Engineer: A tryptophan in a loop, alongside an arginine and two phenylalanines, marks this site on the peptidase S24/S26A/S26B/S26C domain-containing protein from Lactobacillus sp. XA3.

The target is: MRKHAGDKEIIVTYINGESMNRIMPNHSLIAIKKCTSVKDLRDGDIVAFKDAEQMCVKEFFNDFQSRTFSFSPNSADKSLTPVIYRWEDTKNIKIIGKVVICVVNF

The starting binder, a nanobody, is: QVQLQESGGGLVQPGGSLTLSCAASGYKFGSHDAGWFRQAPGKENEGVAAIISALDFETYADSVKGRFTISRDNAKDTVYLRMNSLKPEDTAIYYCASSDDDSLFEEGYMYWGQGTQVTVSS

Predicted structure:
Amino acid sequence: MRKHAGDKEIIVTYINGESMNRIMPNHSLIAIKKCTSVKDLRDGDIVAFKDAEQMCVKEFFNDFQSRTFSFSPNSADKSLTPVIYRWEDTKNIKIIGKVVICVVNF
Amino acid sequence: QVQLQESGGGLVQPGGSLTLSCAASGYKFGSHDAGWFRQAPGKENEGVAAIISALDFETYADSVKGRFTISRDNAKDTVYLRMNSLKPEDTAIYYCASSDDDSLFEEGYMYWGQGTQVTVSS
Repeated sequence: MRKHAGDKEIIVTYINGESMNRIMPNHSLIAIKKCTSVKDLRDGDIVAFKDAEQMCVKEFFNDFQSRTFSFSPNSADKSLTPVIYRWEDTKNIKIIGKVVICVVNF
Repeated sequence: QVQLQESGGGLVQPGGSLTLSCAASGYKFGSHDAGWFRQAPGKENEGVAAIISALDFETYADSVKGRFTISRDNAKDTVYLRMNSLKPEDTAIYYCASSDDDSLFEEGYMYWGQGTQVTVSS
């Protein structure tokens, strides 16, 4: 955990998108614990990251067989696809952090 | 010809330790990715631990994290898997594997060993 002043290690925001709608409905309030490296991630972590300047929230997996990291949607929308990085390309991943709380509003 | 040969397997009691070695001949581990995989009877091959050379980072399956340690000694062309706190569910044939960065499009691992049996039994 990084040193911080106030709430710099936690970001609170709303989900804007359908990539995780099977477990986190759109417009859910989420708390993101900041981290910047795949070294801090475990399979199944819900991760906020930037892909081509867009903030994305997807589920992280490390595939030992293919030597890739994947960020997969968990969505009823079948047009949504994983973002896949080879292990050697990890510097291209702009990780923001891990979603640690999701609050579904009524 | 390139050969990877695992050694150090055997029978051990639960809670025990083993260290597996993977020696290369005709091949240098160098800066390639290297990994350990295992296959238990009736189960699919699963990744256990790997060295991600581009990151200088060791990664582990969740089931072994904190108990197993992968390392590499390039002077001896050997990759190791130190296994502590062994459990019956760790029983499997363990395979060493290494990538080959000469192919731009290869996924997975070019070289595999023949495997070494680890049995954890009370």

Analyst: Every structure and outcome here is a prediction, with no affinity measurement behind it. Numbering is sequential along each chain, not by an antibody scheme, and substitutions are always in the binder.

Engineer: Is Tyr109→Asn, in CDR3, an upgrade over the starting design?

Analyst: No, it's a large predicted downgrade. The tyrosine hydrogen-bonds to the target's Phe64 backbone and lies against its Gln65 and Arg67. Asparagine is probably too short to do both, and no reliable pose emerges.

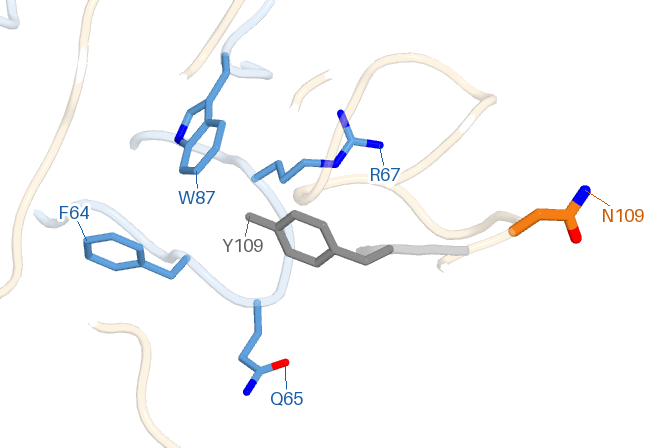
Tyr109→Asn on the earlier pose, with the old side chain gray, the new orange, and target Phe64, Gln65, Arg67 and Trp87 blue. Each close-up shows one of several predicted models, with close polar atoms joined by dashes; the description keeps to bonds found in a majority of the models.

Engineer: Explain what Asp33→Asn, in CDR1, does together with Tyr109→Phe.

Analyst: The pair impairs predicted binding. Position 33 trades its salt bridge with target Arg67 for a hydrogen bond to target Glu88. Phe109 touches target Arg67 and Trp87 but has no hydroxyl for the backbone bond. Either loss could be responsible.

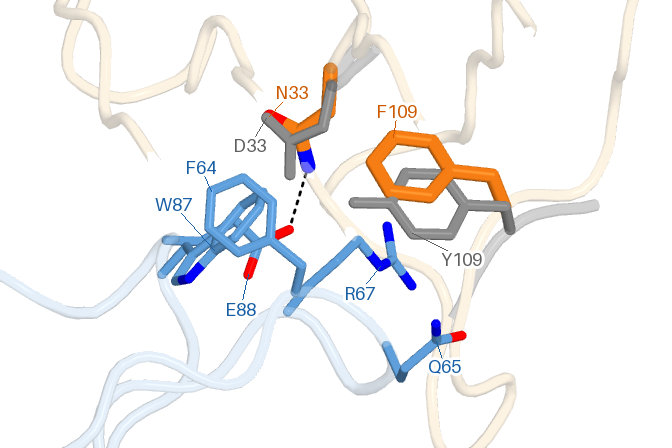
Asp33→Asn and Tyr109→Phe with target Phe64, Arg67, Trp87 and Glu88.

Engineer: What do Asp33→Tyr and Tyr109→Val do to binding?

Analyst: They weaken it in the model. Tyr33 still meets target Arg67 but cannot pair with its charge, and Val109 makes no lasting contact. The pose also shifts, so the cause is hard to assign.

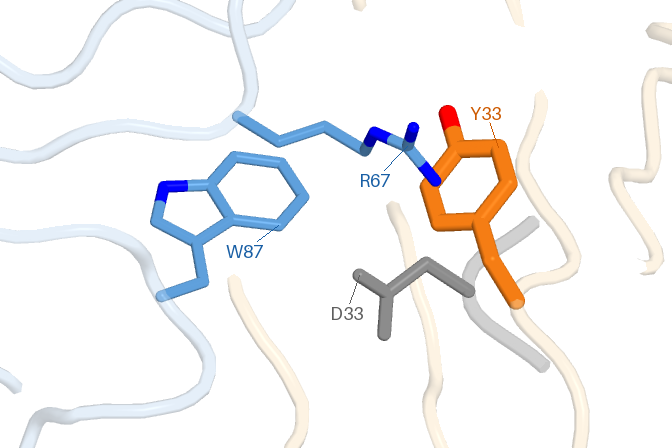
Asp33→Tyr with target Arg67 and Trp87.

Engineer: I only have budget for variants that improve binding. Does Ile52→Phe, in CDR2, qualify?

Analyst: It doesn't; predicted binding goes down. Isoleucine touches target Phe69 and Trp87, while phenylalanine keeps only Trp87. Binder Asp33 also loses packing against target Arg67 and Trp87, suggesting that the ring disturbs its neighbors.

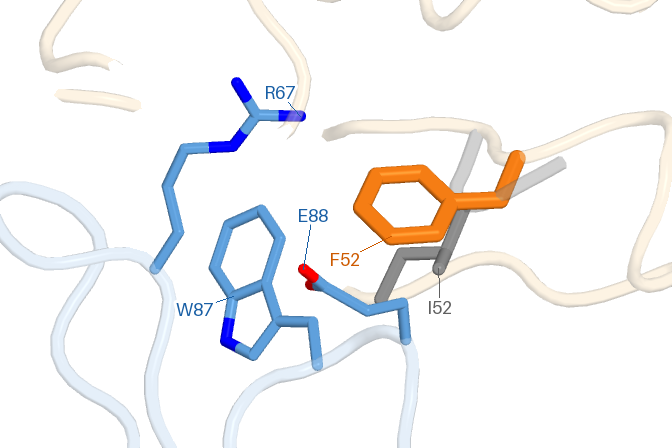
Ile52→Phe, with the old binder laid onto the new pose, beside target Arg67, Trp87 and Glu88.

Engineer: Is Ile52→Val with Phe57→Tyr an upgrade?

Analyst: No, this CDR2 pair is a predicted downgrade. Val52 keeps target Trp87 but loses Phe69, while Tyr57 rests on target Lys39 as before. Binder Ser99 also leaves target Arg67. Neither substitution can be blamed alone.

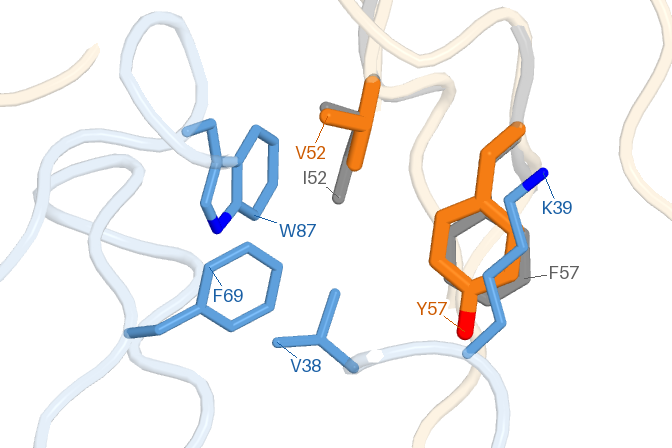
Ile52→Val and Phe57→Tyr with target Val38, Lys39, Phe69 and Trp87.

Engineer: Explain what Tyr109→His does.

Analyst: It severely impairs modelled binding, leaving no dependable pose. Histidine is aromatic and can donate a hydrogen bond, but its smaller ring may not reach the target's Phe64 backbone as tyrosine does.

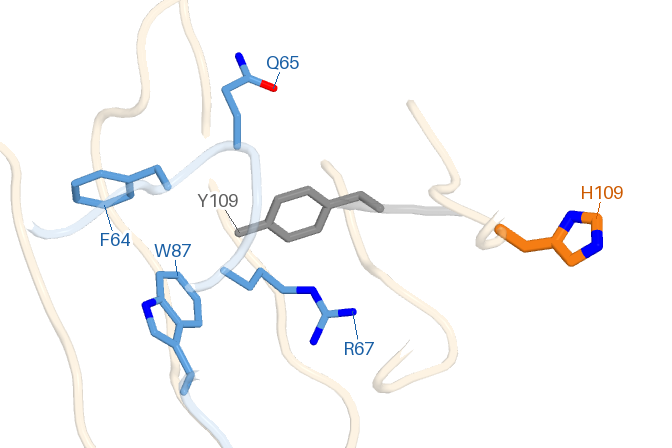
Tyr109→His on the earlier pose, with target Phe64, Gln65, Arg67 and Trp87.

Engineer: What does Tyr109→Ser do to binding?

Analyst: It is expected to weaken it greatly, and the binder cannot be placed with confidence. Serine keeps a hydroxyl, but apparently that is little use without a ring to position it and cover target Gln65 and Arg67.

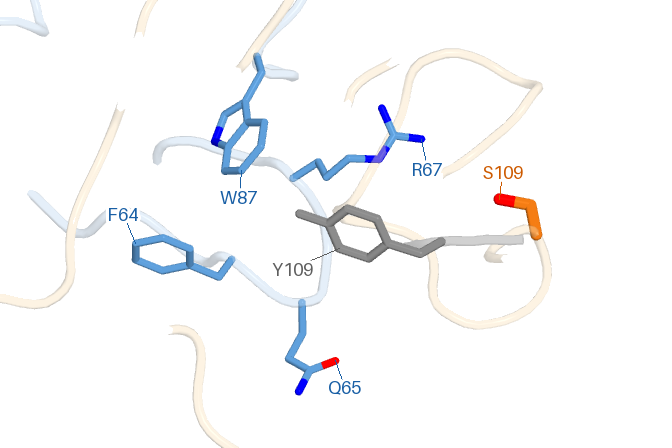
Tyr109→Ser on the earlier pose, with target Phe64, Gln65, Arg67 and Trp87.

Engineer: Does Ala54→Gly with Thr59→Met, both in CDR2, qualify for my budget?

Analyst: It doesn't; predicted binding is about flat. Gly54 gives up alanine's contact with target Glu88. Met59 loses threonine's hydrogen bond to target Asn62 but packs against that residue, Phe64 and Phe69. A gain and a loss may cancel, or neither may matter much. The starting design remains the current lead.

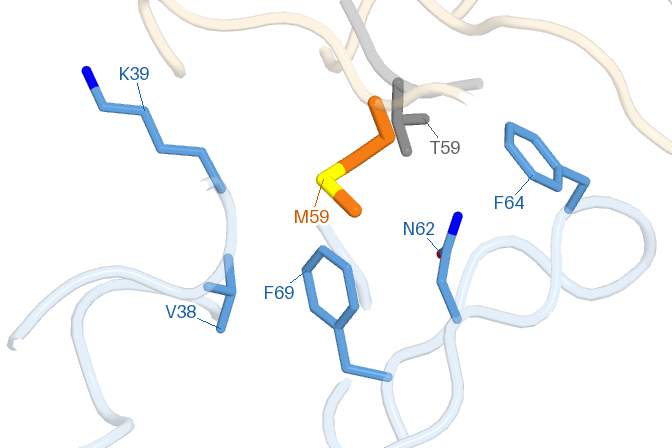
Thr59→Met with target Asn62, Phe64 and Phe69.

Engineer: Is Thr59→Ile an upgrade over the current lead?

Analyst: Yes, it's a predicted upgrade. Isoleucine also forfeits the hydrogen bond, but stays against target Asn62 and Phe64 and adds Phe69. Replacing a hydroxyl with hydrocarbon plausibly suits those two rings. Binder Glu107 also picks up target Ser66. This variant becomes the current lead.

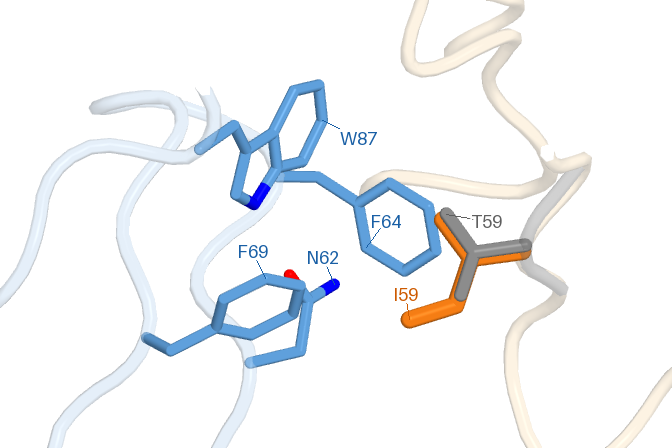
Thr59→Ile with target Asn62, Phe64, Phe69 and Trp87.

Engineer: Explain what adding Ile52→Leu and Leu104→Tyr does.

Analyst: It impairs computed binding. Leu52 holds target Trp87 but drops Phe69, and binder Asp33 loses packing on target Arg67 and Trp87. Position 104, in CDR3, has no stable contact either way. That points toward 52, without excluding an indirect effect from 104.

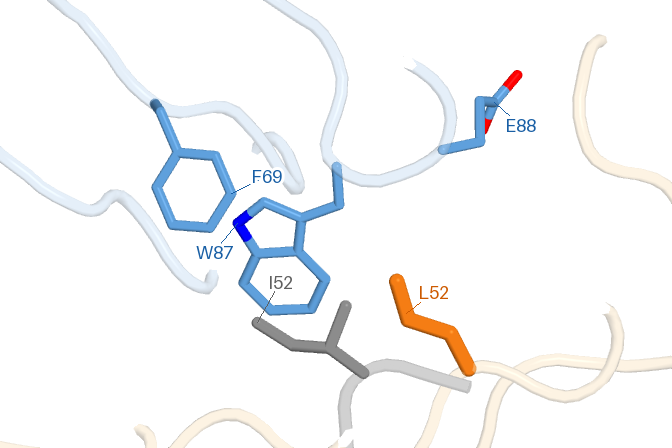
Ile52→Leu with target Phe69, Trp87 and Glu88.

Engineer: What do Ile52→Trp and Tyr109→Phe do to binding?

Analyst: They sharply weaken predicted binding. There is no trustworthy pose to inspect, but tryptophan may crowd the space beside target Phe69 and Trp87, while phenylalanine cannot make tyrosine's hydrogen bond.

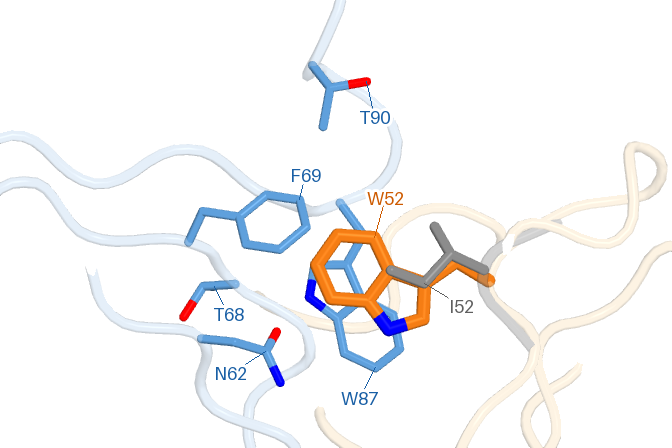
Ile52→Trp on the earlier pose, with target Asn62, Phe69, Trp87 and Thr90.

Engineer: Does Ile52→Ala with Tyr109→Trp earn a place in the budget?

Analyst: It does; predicted binding goes up. Trp109 keeps the bond to the target's Phe64 backbone, presumably through its ring NH, still covers target Gln65 and Arg67, and now reaches target Trp87. Ala52 also touches Trp87, though it loses target Phe69. Shrinking one side chain may accommodate the larger one, but their contributions can't be separated. Both join Ile59 in the current lead.

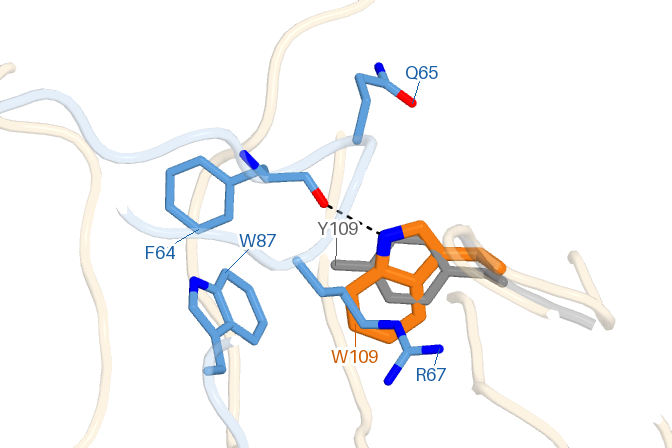
Tyr109→Trp with target Phe64, Gln65, Arg67 and Trp87.

Engineer: Is Leu55→Tyr, in CDR2, an upgrade on that?

Analyst: No, it's a modelled downgrade. In the current lead, leucine nestles against target Phe69 and Thr90. Tyrosine exchanges both for target Lys91, perhaps because its rigid ring fits that spot poorly.

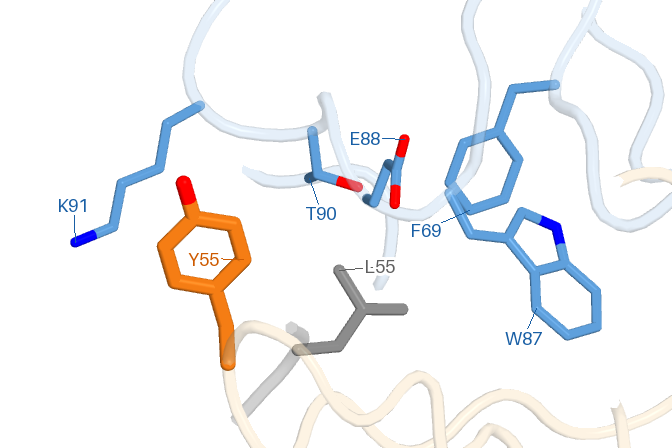
Leu55→Tyr with target Phe69, Thr90 and Lys91.

Engineer: Explain what Ile59→Lys does.

Analyst: It badly impairs predicted binding. Lysine gains a salt bridge with target Asp43 and a hydrogen bond to the target's Asn62 backbone, but abandons target Phe69 and Trp87, which isoleucine now touches. Binder Asp62 also loses its contacts with target Arg42 and Asp43. The new polar bonds apparently cannot repay the lost packing and the cost of partly burying a charge.

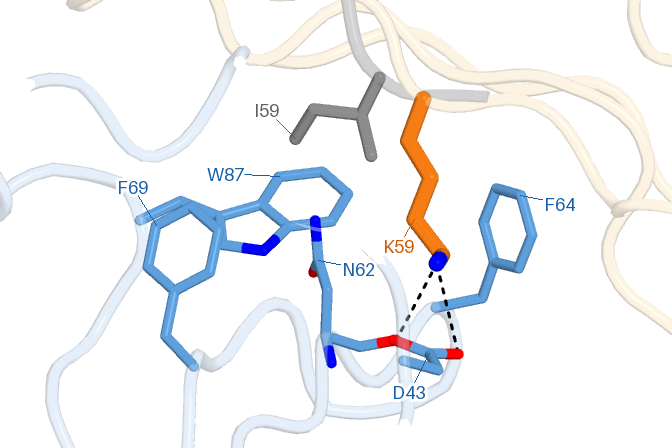
Ile59→Lys with target Asp43, Asn62, Phe64, Phe69 and Trp87.

Engineer: What does Leu55→Met do to binding?

Analyst: It weakens it in the prediction. Methionine keeps target Thr90 but loses Phe69, which binder Phe57 touches instead. The same handover occurs with Tyr55, suggesting that it is no replacement for leucine's branched fit.

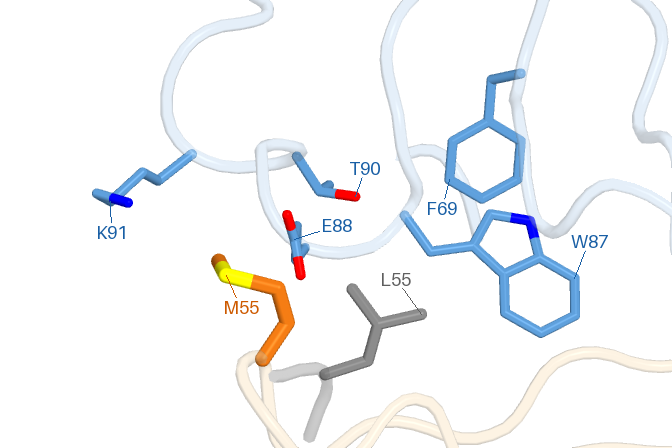
Leu55→Met with target Phe69, Trp87 and Thr90.

Engineer: Does Asp33→Asn with Trp109→Phe qualify for funding?

Analyst: It doesn't; expected binding falls steeply, and no credible pose remains. The pair removes both the charge facing target Arg67 and the donor to the target's Phe64 backbone, a likely explanation, though their shares are unknown.

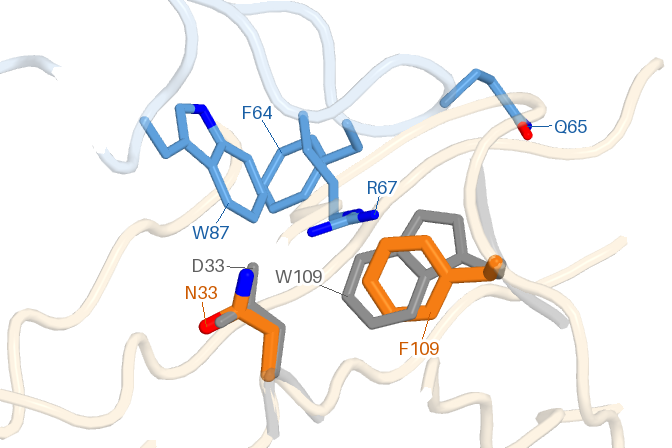
Asp33→Asn and Trp109→Phe on the earlier pose, with target Phe64, Gln65, Arg67 and Trp87.

Engineer: Is Glu107→Asp, in CDR3, an upgrade?

Analyst: No, it's a predicted sideways move. Glutamate only grazes target Gln65, Ser66 and Arg67, whereas aspartate forms a salt bridge with target Arg86. Competition from water may leave that pair worth little. The current lead stays.

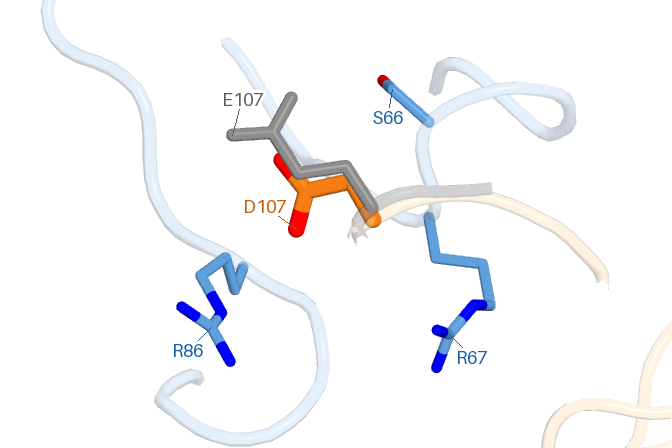
Glu107→Asp with target Ser66, Arg67 and Arg86.

Engineer: Which design comes out best overall?

Analyst: The one carrying Ile52→Ala, Thr59→Ile and Tyr109→Trp. It is predicted to bind far better than the start, with moderate confidence in its interface.

Its sequence is: QVQLQESGGGLVQPGGSLTLSCAASGYKFGSHDAGWFRQAPGKENEGVAAIASALDFEIYADSVKGRFTISRDNAKDTVYLRMNSLKPEDTAIYYCASSDDDSLFEEGWMYWGQGTQVTVSS

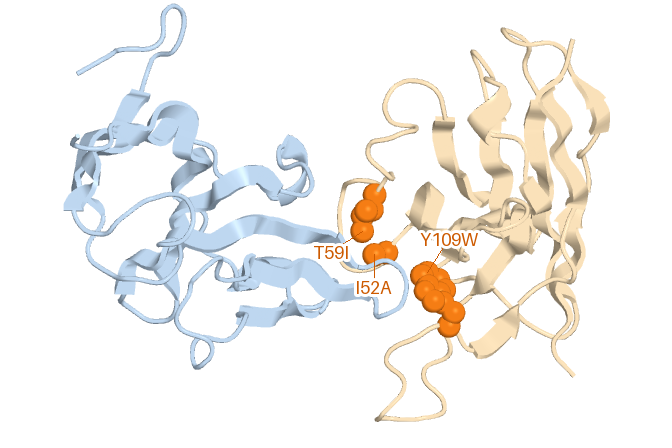
The final complex, target pale blue and binder pale orange, with side chains that differ from the start as orange spheres.

Engineer: So what does this target want from a binder?

Analyst: The predictions favor a large aromatic hydrogen-bond donor at binder position 109, tyrosine or tryptophan, lying against target Arg67 and reaching the target's Phe64 backbone. They favor branched hydrophobic side chains in CDR2: Ile59 against target Phe64, Phe69 and Trp87, and Leu55 against target Phe69 and Thr90. Binder Asp33 opposite target Arg67 looks worth keeping, though it never changes alone, and Ala52 has support only alongside Trp109.

They disfavor short side chains at 109, bulky rings at 52, tyrosine or methionine at 55, and lysine at 59, where even a new salt bridge is a poor trade for packing against the target's aromatic rings.